Designing a nanobody against amidophosphoribosyltransferase

This site on amidophosphoribosyltransferase from Candidatus Cloacimonadota poses a mixed chemical problem. Its helices and loops set charged and polar groups beside nonpolar ones, and a binder that displaces water from such a surface must replace the hydrogen bonds that water supplied. Every structure and outcome here is a computed prediction, with nothing measured in a laboratory.

Target sequence: MKLFDLLIPPVCLACHSRLDNAKETICGECKERVALLAEDYCTKCGSPLVDSICESCAEHSYSFDLHRSVYRYGDVVQSLVHCFKYNERRKVAGYFGSAMRARAAQTDEYSGFDCIIPVPLHRVRRRERGYNQSELLGRELAKGLGIPYRELVSRRLYTLSQTRLTKQQRERNLEGAFRLKRSADLAGKNIIIVDDVFTTGTTVDRISKLLKDKGAAKVAVLTAARA

Starting nanobody: QVQLVESGGGLVQAGGSLRLSCAASGFTISTLNSHWYRQAPGKEREWVAAIFGKSGSTHYADSVKGRFTISRDNAKNTVYLQMNSLKPEDTAVYYCNVYGFVSPIDFGDYWGQGTQVTVSA

Co-folded model of the target and the binder:
Amino acid sequence: MKLFDLLIPPVCLACHSRLDNAKETICGECKERVALLAEDYCTKCGSPLVDSICESCAEHSYSFDLHRSVYRYGDVVQSLVHCFKYNERRKVAGYFGSAMRARAAQTDEYSGFDCIIPVPLHRVRRRERGYNQSELLGRELAKGLGIPYRELVSRRLYTLSQTRLTKQQRERNLEGAFRLKRSADLAGKNIIIVDDVFTTGTTVDRISKLLKDKGAAKVAVLTAARA
Amino acid sequence: QVQLVESGGGLVQAGGSLRLSCAASGFTISTLNSHWYRQAPGKEREWVAAIFGKSGSTHYADSVKGRFTISRDNAKNTVYLQMNSLKPEDTAVYYCNVYGFVSPIDFGDYWGQGTQVTVSA
């Protein structure tokens, strides 16, 4: 317990209850409500299987070779993602980063990769927020796996809100949204993409397609949570 | 259009009650996390209460436990804060905050403009 804990008590980032240990991110009750993803999952995208079929891969022709997540998206994870975007970046980066490192270590699926890259944030959004959450996660994972963190892809298009757009407009925006940085050398490289939340996978899929088109051999994706 | 609108604030004597409403339009709140915050003049904004989207579980700051109740009516797409046994130190502008994925690719963080609550001695 640090002296600052006596003046401003640490609280659970999800429910705001007082924490006994200032280094904890969420309380015991909220930890019990964080759901891990099921073990019977699609070998490509990591989605739970329905009758031995992956519905996500039935709808999508993903360019990445595999994707895995740690947590199922729920109320507690939603609060952590909110904090990650706006408040307690260091605590949440540690919490998700540790979980992602542990998940990557469970199997050999993330062995033999050359580097880790984040899903890029547009420079306007980065200026507004002051950081990229995927960068924080990528650096945590790179340390844990002992391979370099790189920034190989930039976000070319800035959009104010996707909720104003039709489905076709959203898809078209993502098709042109990313480009390789001039310094990138992808020939034969195996690359891990990291992000905080996998929803439909469209963002990481577009980046994966770009990497593969430019010579990457294997593209894996690792996220903290799947919605 | 997406917006949150708070209402129900006003002037009340100590010991009285008020019910604040936060009506959402342009998105559905039933799976999103909702919070109330307040800010007194010259003070930092402080957290008051939360209701979680899927579970509906509720949480309160120690200063308001037993006096305030957060609730949600999904049919009206509205979050409420029932404030009982009000004290002069509850005087503040009260803000509603709702966040989460409003579409598969959009994580929203929405705030209302606030409603003034003034508790006289």
């Amino acid at each position: 317990m640090k002296l600052f804990d006596l003046l401003i008590p640490p609280v659970c980032l999800a429910c705001h209850s007082r924490l006994d240990n200032a280094k904890e991110t969420i309380c015991g009750e909220c930890k019990e409500r964080v759901a891990l993803l099921a073990e019977d999952y699609c070998t490509k995208c990591g989605s739970p299987l329905v009758d031995s079929i992956c519905e996500s891969c039935a709808e999508h022709s993903y360019s990445f070779d595999l994707h895995r997540s740690v947590y199922r998206y729920g109320d507690v994870v939603q609060s952590l993602v909110h904090c990650f975007k706006y408040n307690e970046r260091r605590k949440v980066a540690g919490y998700f980063g540790s979980a992602m490192r542990a998940r990557a270590a469970q199997t050999d699926e993330y062995s033999g990769f050359d580097c880790i890259i984040p899903v890029p944030l547009h420079r306007v959004r980065r200026r507004e927020r002051g950081y990229n959450q995927s960068e924080l996660l990528g650096r945590e994972l790179a340390k844990g796996l002992g391979i370099p963190y790189r920034e190989l892809v930039s976000r070319r298009l800035y959009t104010l809100s996707q909720t104003r757009l039709t489905k076709q407009q959203r898809e078209r925006n993502l098709e042109g949204a990313f480009r390789l940085k001039r310094s990138a050398d992808l020939a034969g490289k195996n690359i891990i993409i990291v992000d905080d939340v996998f929803t439909t996978g469209t963002t990481v899929d577009r980046i994966s397609k770009l990497l593969k088109d430019k010579g990457a051999a294997k593209v894996a994706v690792l996220t903290a949570a799947r919605a | 259009q997406v917006q949150l609108v708070e209402s129900g604030g006003g002037l009340v004597q100590a010991g009285g009650s008020l019910r604040l409403s936060c009506a959402a339009s342009g998105f559905t709140i039933s799976t999103l996390n909702s919070h109330w915050y307040r800010q007194a003049p010259g003070k930092e904004r402080e957290w008051v209460a939360a209701i979680f989207g899927k579970s509906g579980s509720t949480h309160y700051a120690d200063s308001v436990k037993g006096r305030f109740t957060i609730s949600r009516d999904n049919a009206k797409n509205t979050v409420y804060l029932q404030m009982n046994s009000l004290k002069p130190e509850d005087t503040a502008v009260y803000y509603c905050n709702v966040y989460g994925f409003v579409s598969p690719i959009d994580f929203g963080d929405y705030w209302g403009q606030g409603t003034q609550v003034t508790v006289s001695a």

Residues are numbered sequentially along each chain, without an antibody numbering scheme. At the start, the binder's first recognition loop, CDR1, meets target Asp75 and Gln78. CDR2 covers target Ala14, Cys15, Arg33 and Asp75, while CDR3 stretches from the helix carrying target His82 toward Thr163 and Thr199. Each variant is compared with its parent, the best design so far.

The swap F52S, in CDR2, is predicted to diminish binding. The phenylalanine lies against target Ala14, Cys15, Arg33 and Asp75, whereas the serine variant cannot be placed reliably. A small hydroxyl side chain probably cannot cover that patch. The starting design remains the parent.

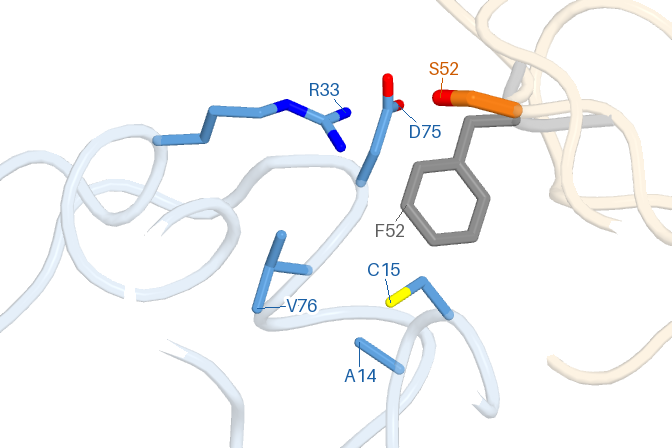
F52S is laid onto the parent's pose near target Ala14, Cys15, Arg33 and Asp75, with the old side chain gray, the new one orange and target residues blue. Each close-up shows one of several predicted models, with close polar atoms joined by dashes; the discussion ignores those that don't recur across predictions.

Together, V102I and I105L in CDR3 outperform the parent in silico. Binder Val102 only grazes target Thr163, but isoleucine, one carbon larger, rests against it. Binder Leu105 trades the isoleucine's packing on target Gln162 and Arg170 for lighter contact that extends to Leu174, Thr199 and Thr203. Better filling near Thr163 may help, though either swap could be responsible. Both are carried forward.

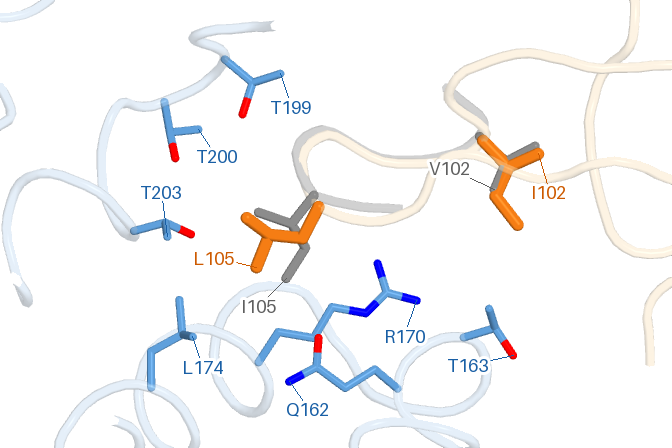
V102I and I105L are shown with target Gln162, Thr163, Arg170 and Thr199.

With I29L, in CDR1, predicted binding is sharply impaired. The isoleucine makes no lasting contact with the target, yet the variant has no dependable bound arrangement. Contacts do not explain this, although the side chain's branching might support the loop's shape. Isoleucine stays.

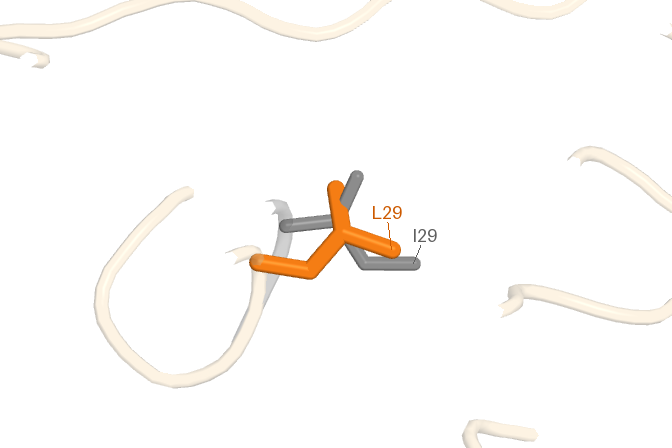
I29L is shown with no target residue close enough to draw.

S103T, in CDR3, is about level with the parent by the score. Serine has no consistent partner, while threonine, with its extra methyl group, leans on target Thr163. The added contact brings no evident benefit, and the swap is dropped.

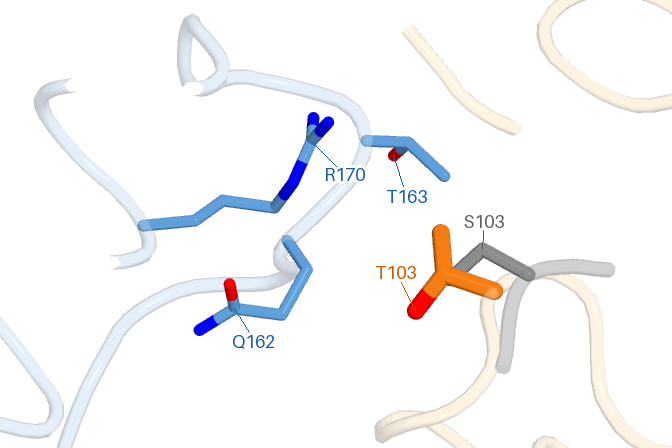
S103T appears beside target Gln162, Thr163 and Arg170.

The CDR2 swap K54Y is predicted to boost binding greatly. Lysine offers only a hydrogen bond from its backbone to target Asp75. Tyrosine keeps that bond and settles against target Tyr73, Gly74 and Asp75, although binder Asp106 loses its packing on target Thr163. A flat, rigid ring plausibly covers the surface around a glycine better than a flexible, charged chain does. This variant becomes the parent.

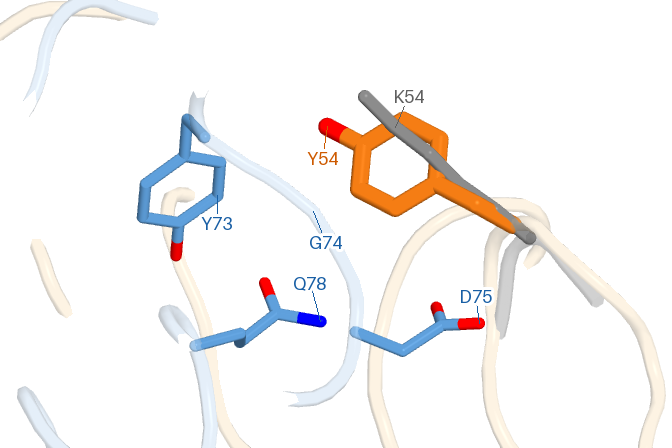
K54Y is shown with target Tyr73, Gly74 and Asp75.

Combining S55Y in CDR2 with F107E in CDR3 gives a variant that underperforms badly in silico. In the parent, Ser55 hydrogen-bonds to target Asp75 through both backbone and side chain, and Phe107 nestles among target Val81, His82, Lys85 and Tyr86. No trustworthy complex emerges for the variant. Crowding at the first position or burying a charge at the second could be to blame, and neither swap is kept.

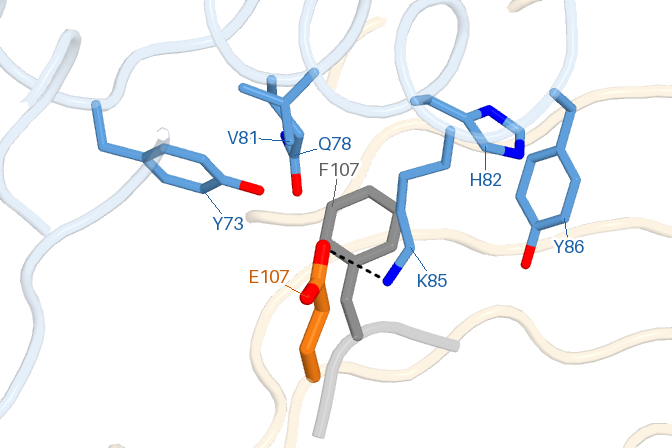
F107E is shown among target Val81, His82, Lys85 and Tyr86.

N33T, in CDR1, is inferior by the score. The asparagine hydrogen-bonds to target Gln78, Ser79 and the backbone of Asp75, and also lies against Gln78. Threonine retains only the bond to Gln78, presumably because a short hydroxyl side chain cannot span the partners that an amide can. The parent stands.

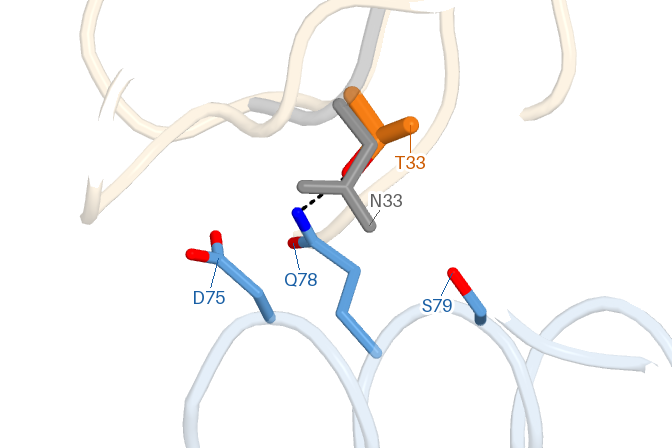
N33T appears with target Asp75, Gln78 and Ser79.

Y54L in CDR2, paired with S103I in CDR3, is predicted to impair binding severely. Leucine preserves the contacts with target Gly74 and Asp75 but loses Tyr73, while isoleucine gains packing on target Gln162, Thr163 and Arg170. The missing contact between aromatic residues is a reasonable suspect, but the bulkier isoleucine could also disturb CDR3. Both swaps are discarded.

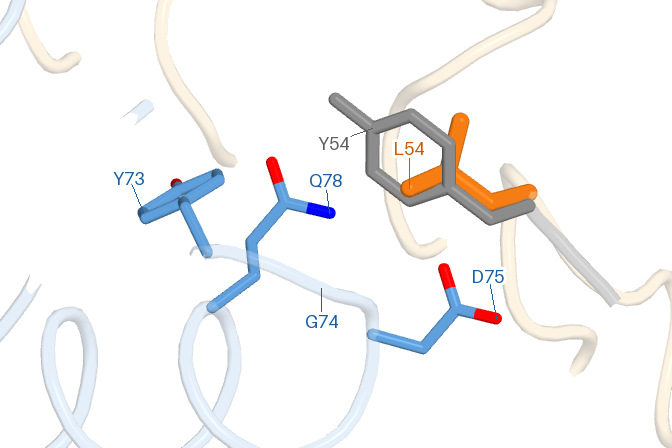
Y54L is shown beside target Tyr73, Gly74 and Asp75.

A variant with T31H in CDR1 and F101V in CDR3 is far inferior by the score. Binder position 31 keeps its backbone hydrogen bond to target Gln78. Binder Phe101 spans target Tyr73, Val197 and Thr199, whereas valine reaches only Tyr73 and adds a backbone bond to Gln78. Reduced nonpolar coverage likely matters, though a cost from the histidine cannot be excluded. The parent is retained.

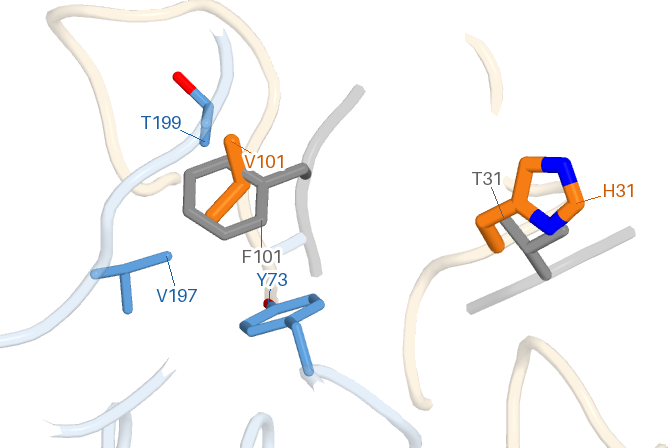
T31H and F101V are shown with target Tyr73, Val197 and Thr199.

In CDR1, N33L strongly diminishes predicted binding. Leucine resembles asparagine in size, but its side chain cannot hydrogen-bond to target Asp75, Gln78 or Ser79, and the variant's placement is uncertain. Alongside the milder loss with threonine, this suggests that the position needs polar groups with sufficient reach. Asparagine stays.

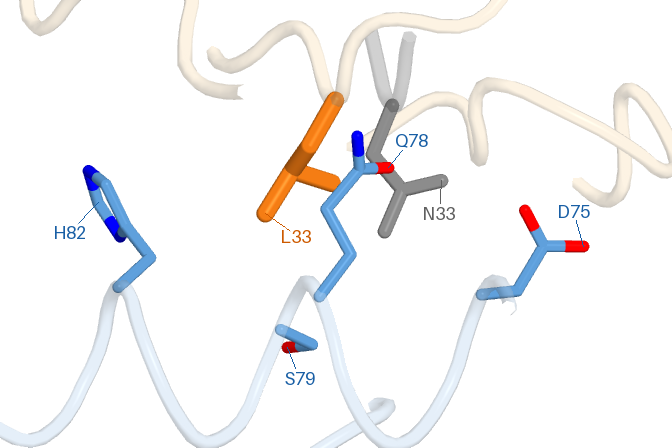
N33L appears near target Asp75, Gln78 and Ser79.

The CDR3 swap F107H underperforms by a wide margin in silico. Of the phenylalanine's target partners, histidine keeps Val81 and gives up His82, Lys85 and Tyr86. Elsewhere, binder Asn33 loses its hydrogen bond to target Gln78, and binder Tyr54 loses contact with target Tyr73. The smaller, more polar ring seems to unsettle the wider interface, and it is not adopted.

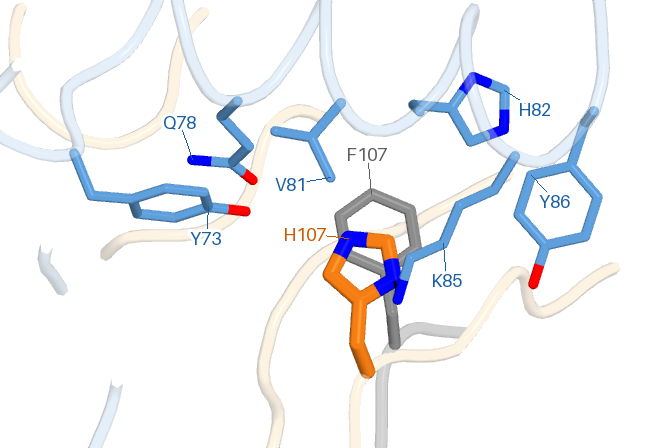
F107H is shown with target Val81, His82, Lys85 and Tyr86.

Y99N and I102H, both in CDR3, are together predicted to impair binding greatly. Binder Tyr99 lies along target Gln78, Ser79 and His82 and hydrogen-bonds to Ser79, but asparagine touches only His82. Binder His102 still meets target Thr163, and the backbone of binder Phe101 gains a bond to target Gln78. Poorer coverage of the helix may explain the loss, although the two effects cannot be separated. Neither swap is kept.

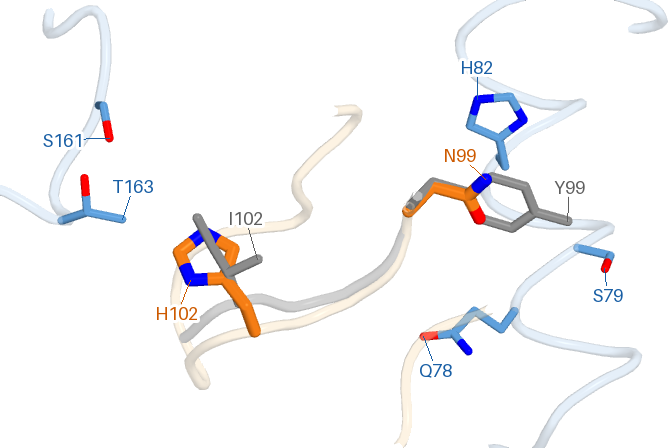
Y99N and I102H appear with target Gln78, Ser79, His82 and Thr163.

On its own, I102L underperforms in silico. Both isomers rest against target Thr163, so the contacts leave the difference unexplained. Isoleucine's branch near the backbone may suit CDR3 better, and it remains in place.

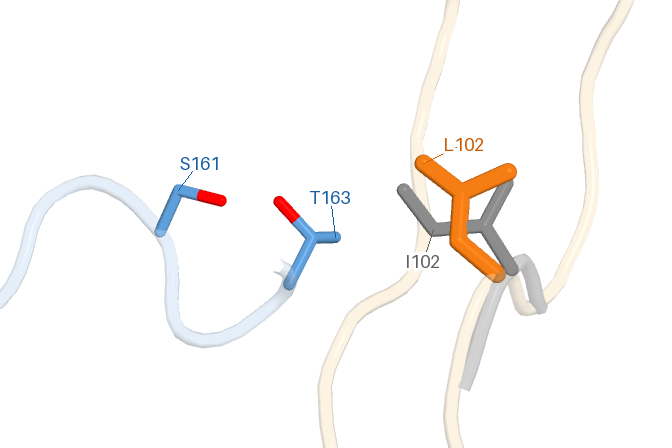
I102L is shown beside target Ser161 and Thr163.

H35Q in CDR1 with Y99F in CDR3 leaves predicted binding essentially unchanged. Like histidine, glutamine just brushes target His16, and it adds a light touch on His82. Phenylalanine keeps the ring contacts with target Gln78, Ser79 and His82 without the hydrogen bond to Ser79. Unless glutamine compensates, the ring appears to matter more than its hydroxyl. The parent stands.

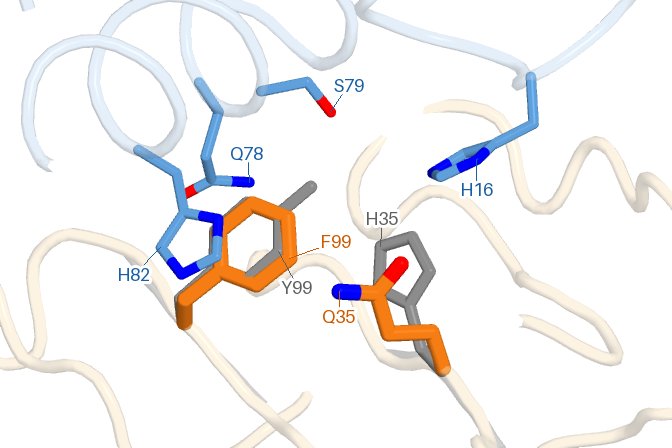
H35Q and Y99F are shown with target His16, Gln78, Ser79 and His82.

L32N in CDR1 plus Y99I in CDR3 is markedly inferior by the score. Binder Leu32 only skims target Gln78, while binder Tyr99 covers the helix, and the variant finds no reliable position on the target. Removing the ring fits the earlier pattern, but a polar replacement for leucine might also disrupt CDR1. Both swaps are dropped.

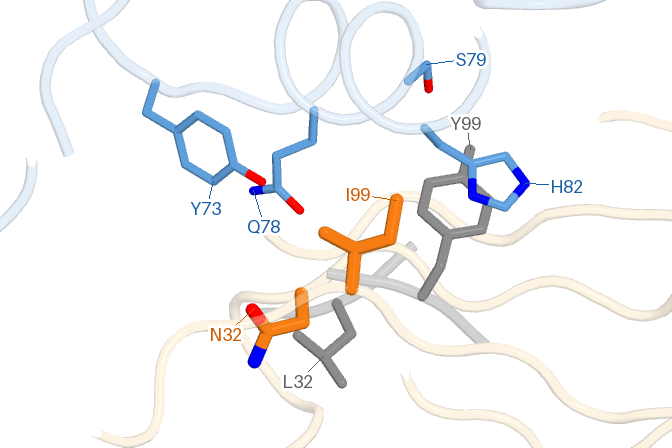
L32N and Y99I appear near target Tyr73, Gln78, Ser79 and His82.

D106E, in CDR3, performs about like the parent in silico. Aspartate makes only glancing contact with target Gln162 and Thr163. The longer glutamate hydrogen-bonds to their backbones and to target Ser161, against which it also rests. The cost of shedding water and ordering a flexible chain may offset these gains. Aspartate is retained.

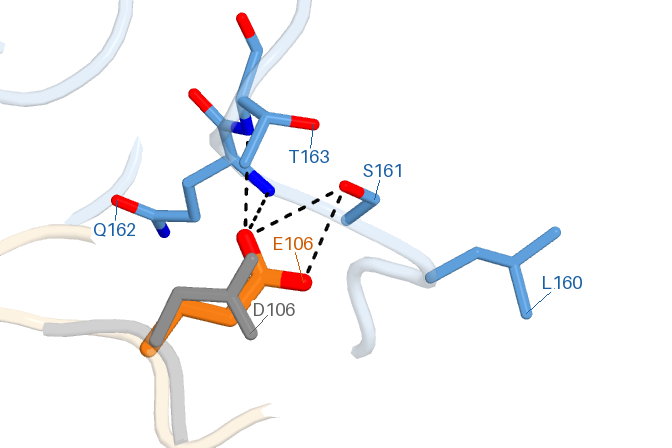
D106E is shown with target Ser161, Gln162 and Thr163.

The best design overall carries K54Y, V102I and I105L. It far outperforms the start in silico, and its interface is predicted with confidence.

Final sequence: QVQLVESGGGLVQAGGSLRLSCAASGFTISTLNSHWYRQAPGKEREWVAAIFGYSGSTHYADSVKGRFTISRDNAKNTVYLQMNSLKPEDTAVYYCNVYGFISPLDFGDYWGQGTQVTVSA

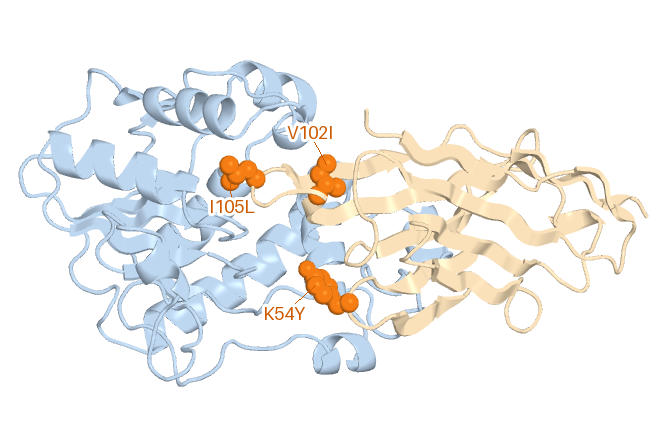
The whole final complex shows the target in pale blue and the binder in pale orange, with the side chains from K54Y, V102I and I105L as orange spheres.

The predictions favor a binder that surrounds a polar center with aromatic rings. At that center, binder Asn33 supplies an amide for target Asp75, Gln78 and Ser79, while binder Ser55 and the CDR2 backbone also bond to Asp75. Single swaps support binder Phe52 against target Ala14 and Cys15, binder Tyr54 against target Tyr73 and Gly74, and binder Phe107 against target Val81, His82, Lys85 and Tyr86. Paired swaps suggest, less firmly, phenylalanine at binder position 101 and either tyrosine or phenylalanine at 99. Isoleucine is preferred to leucine at binder position 102, and also at 29 despite its lack of steady contact. The predictions argue against replacing the rings with smaller or more polar side chains, or making position 33 nonpolar, and they show no reward for merely adding contacts at binder positions 103 or 106.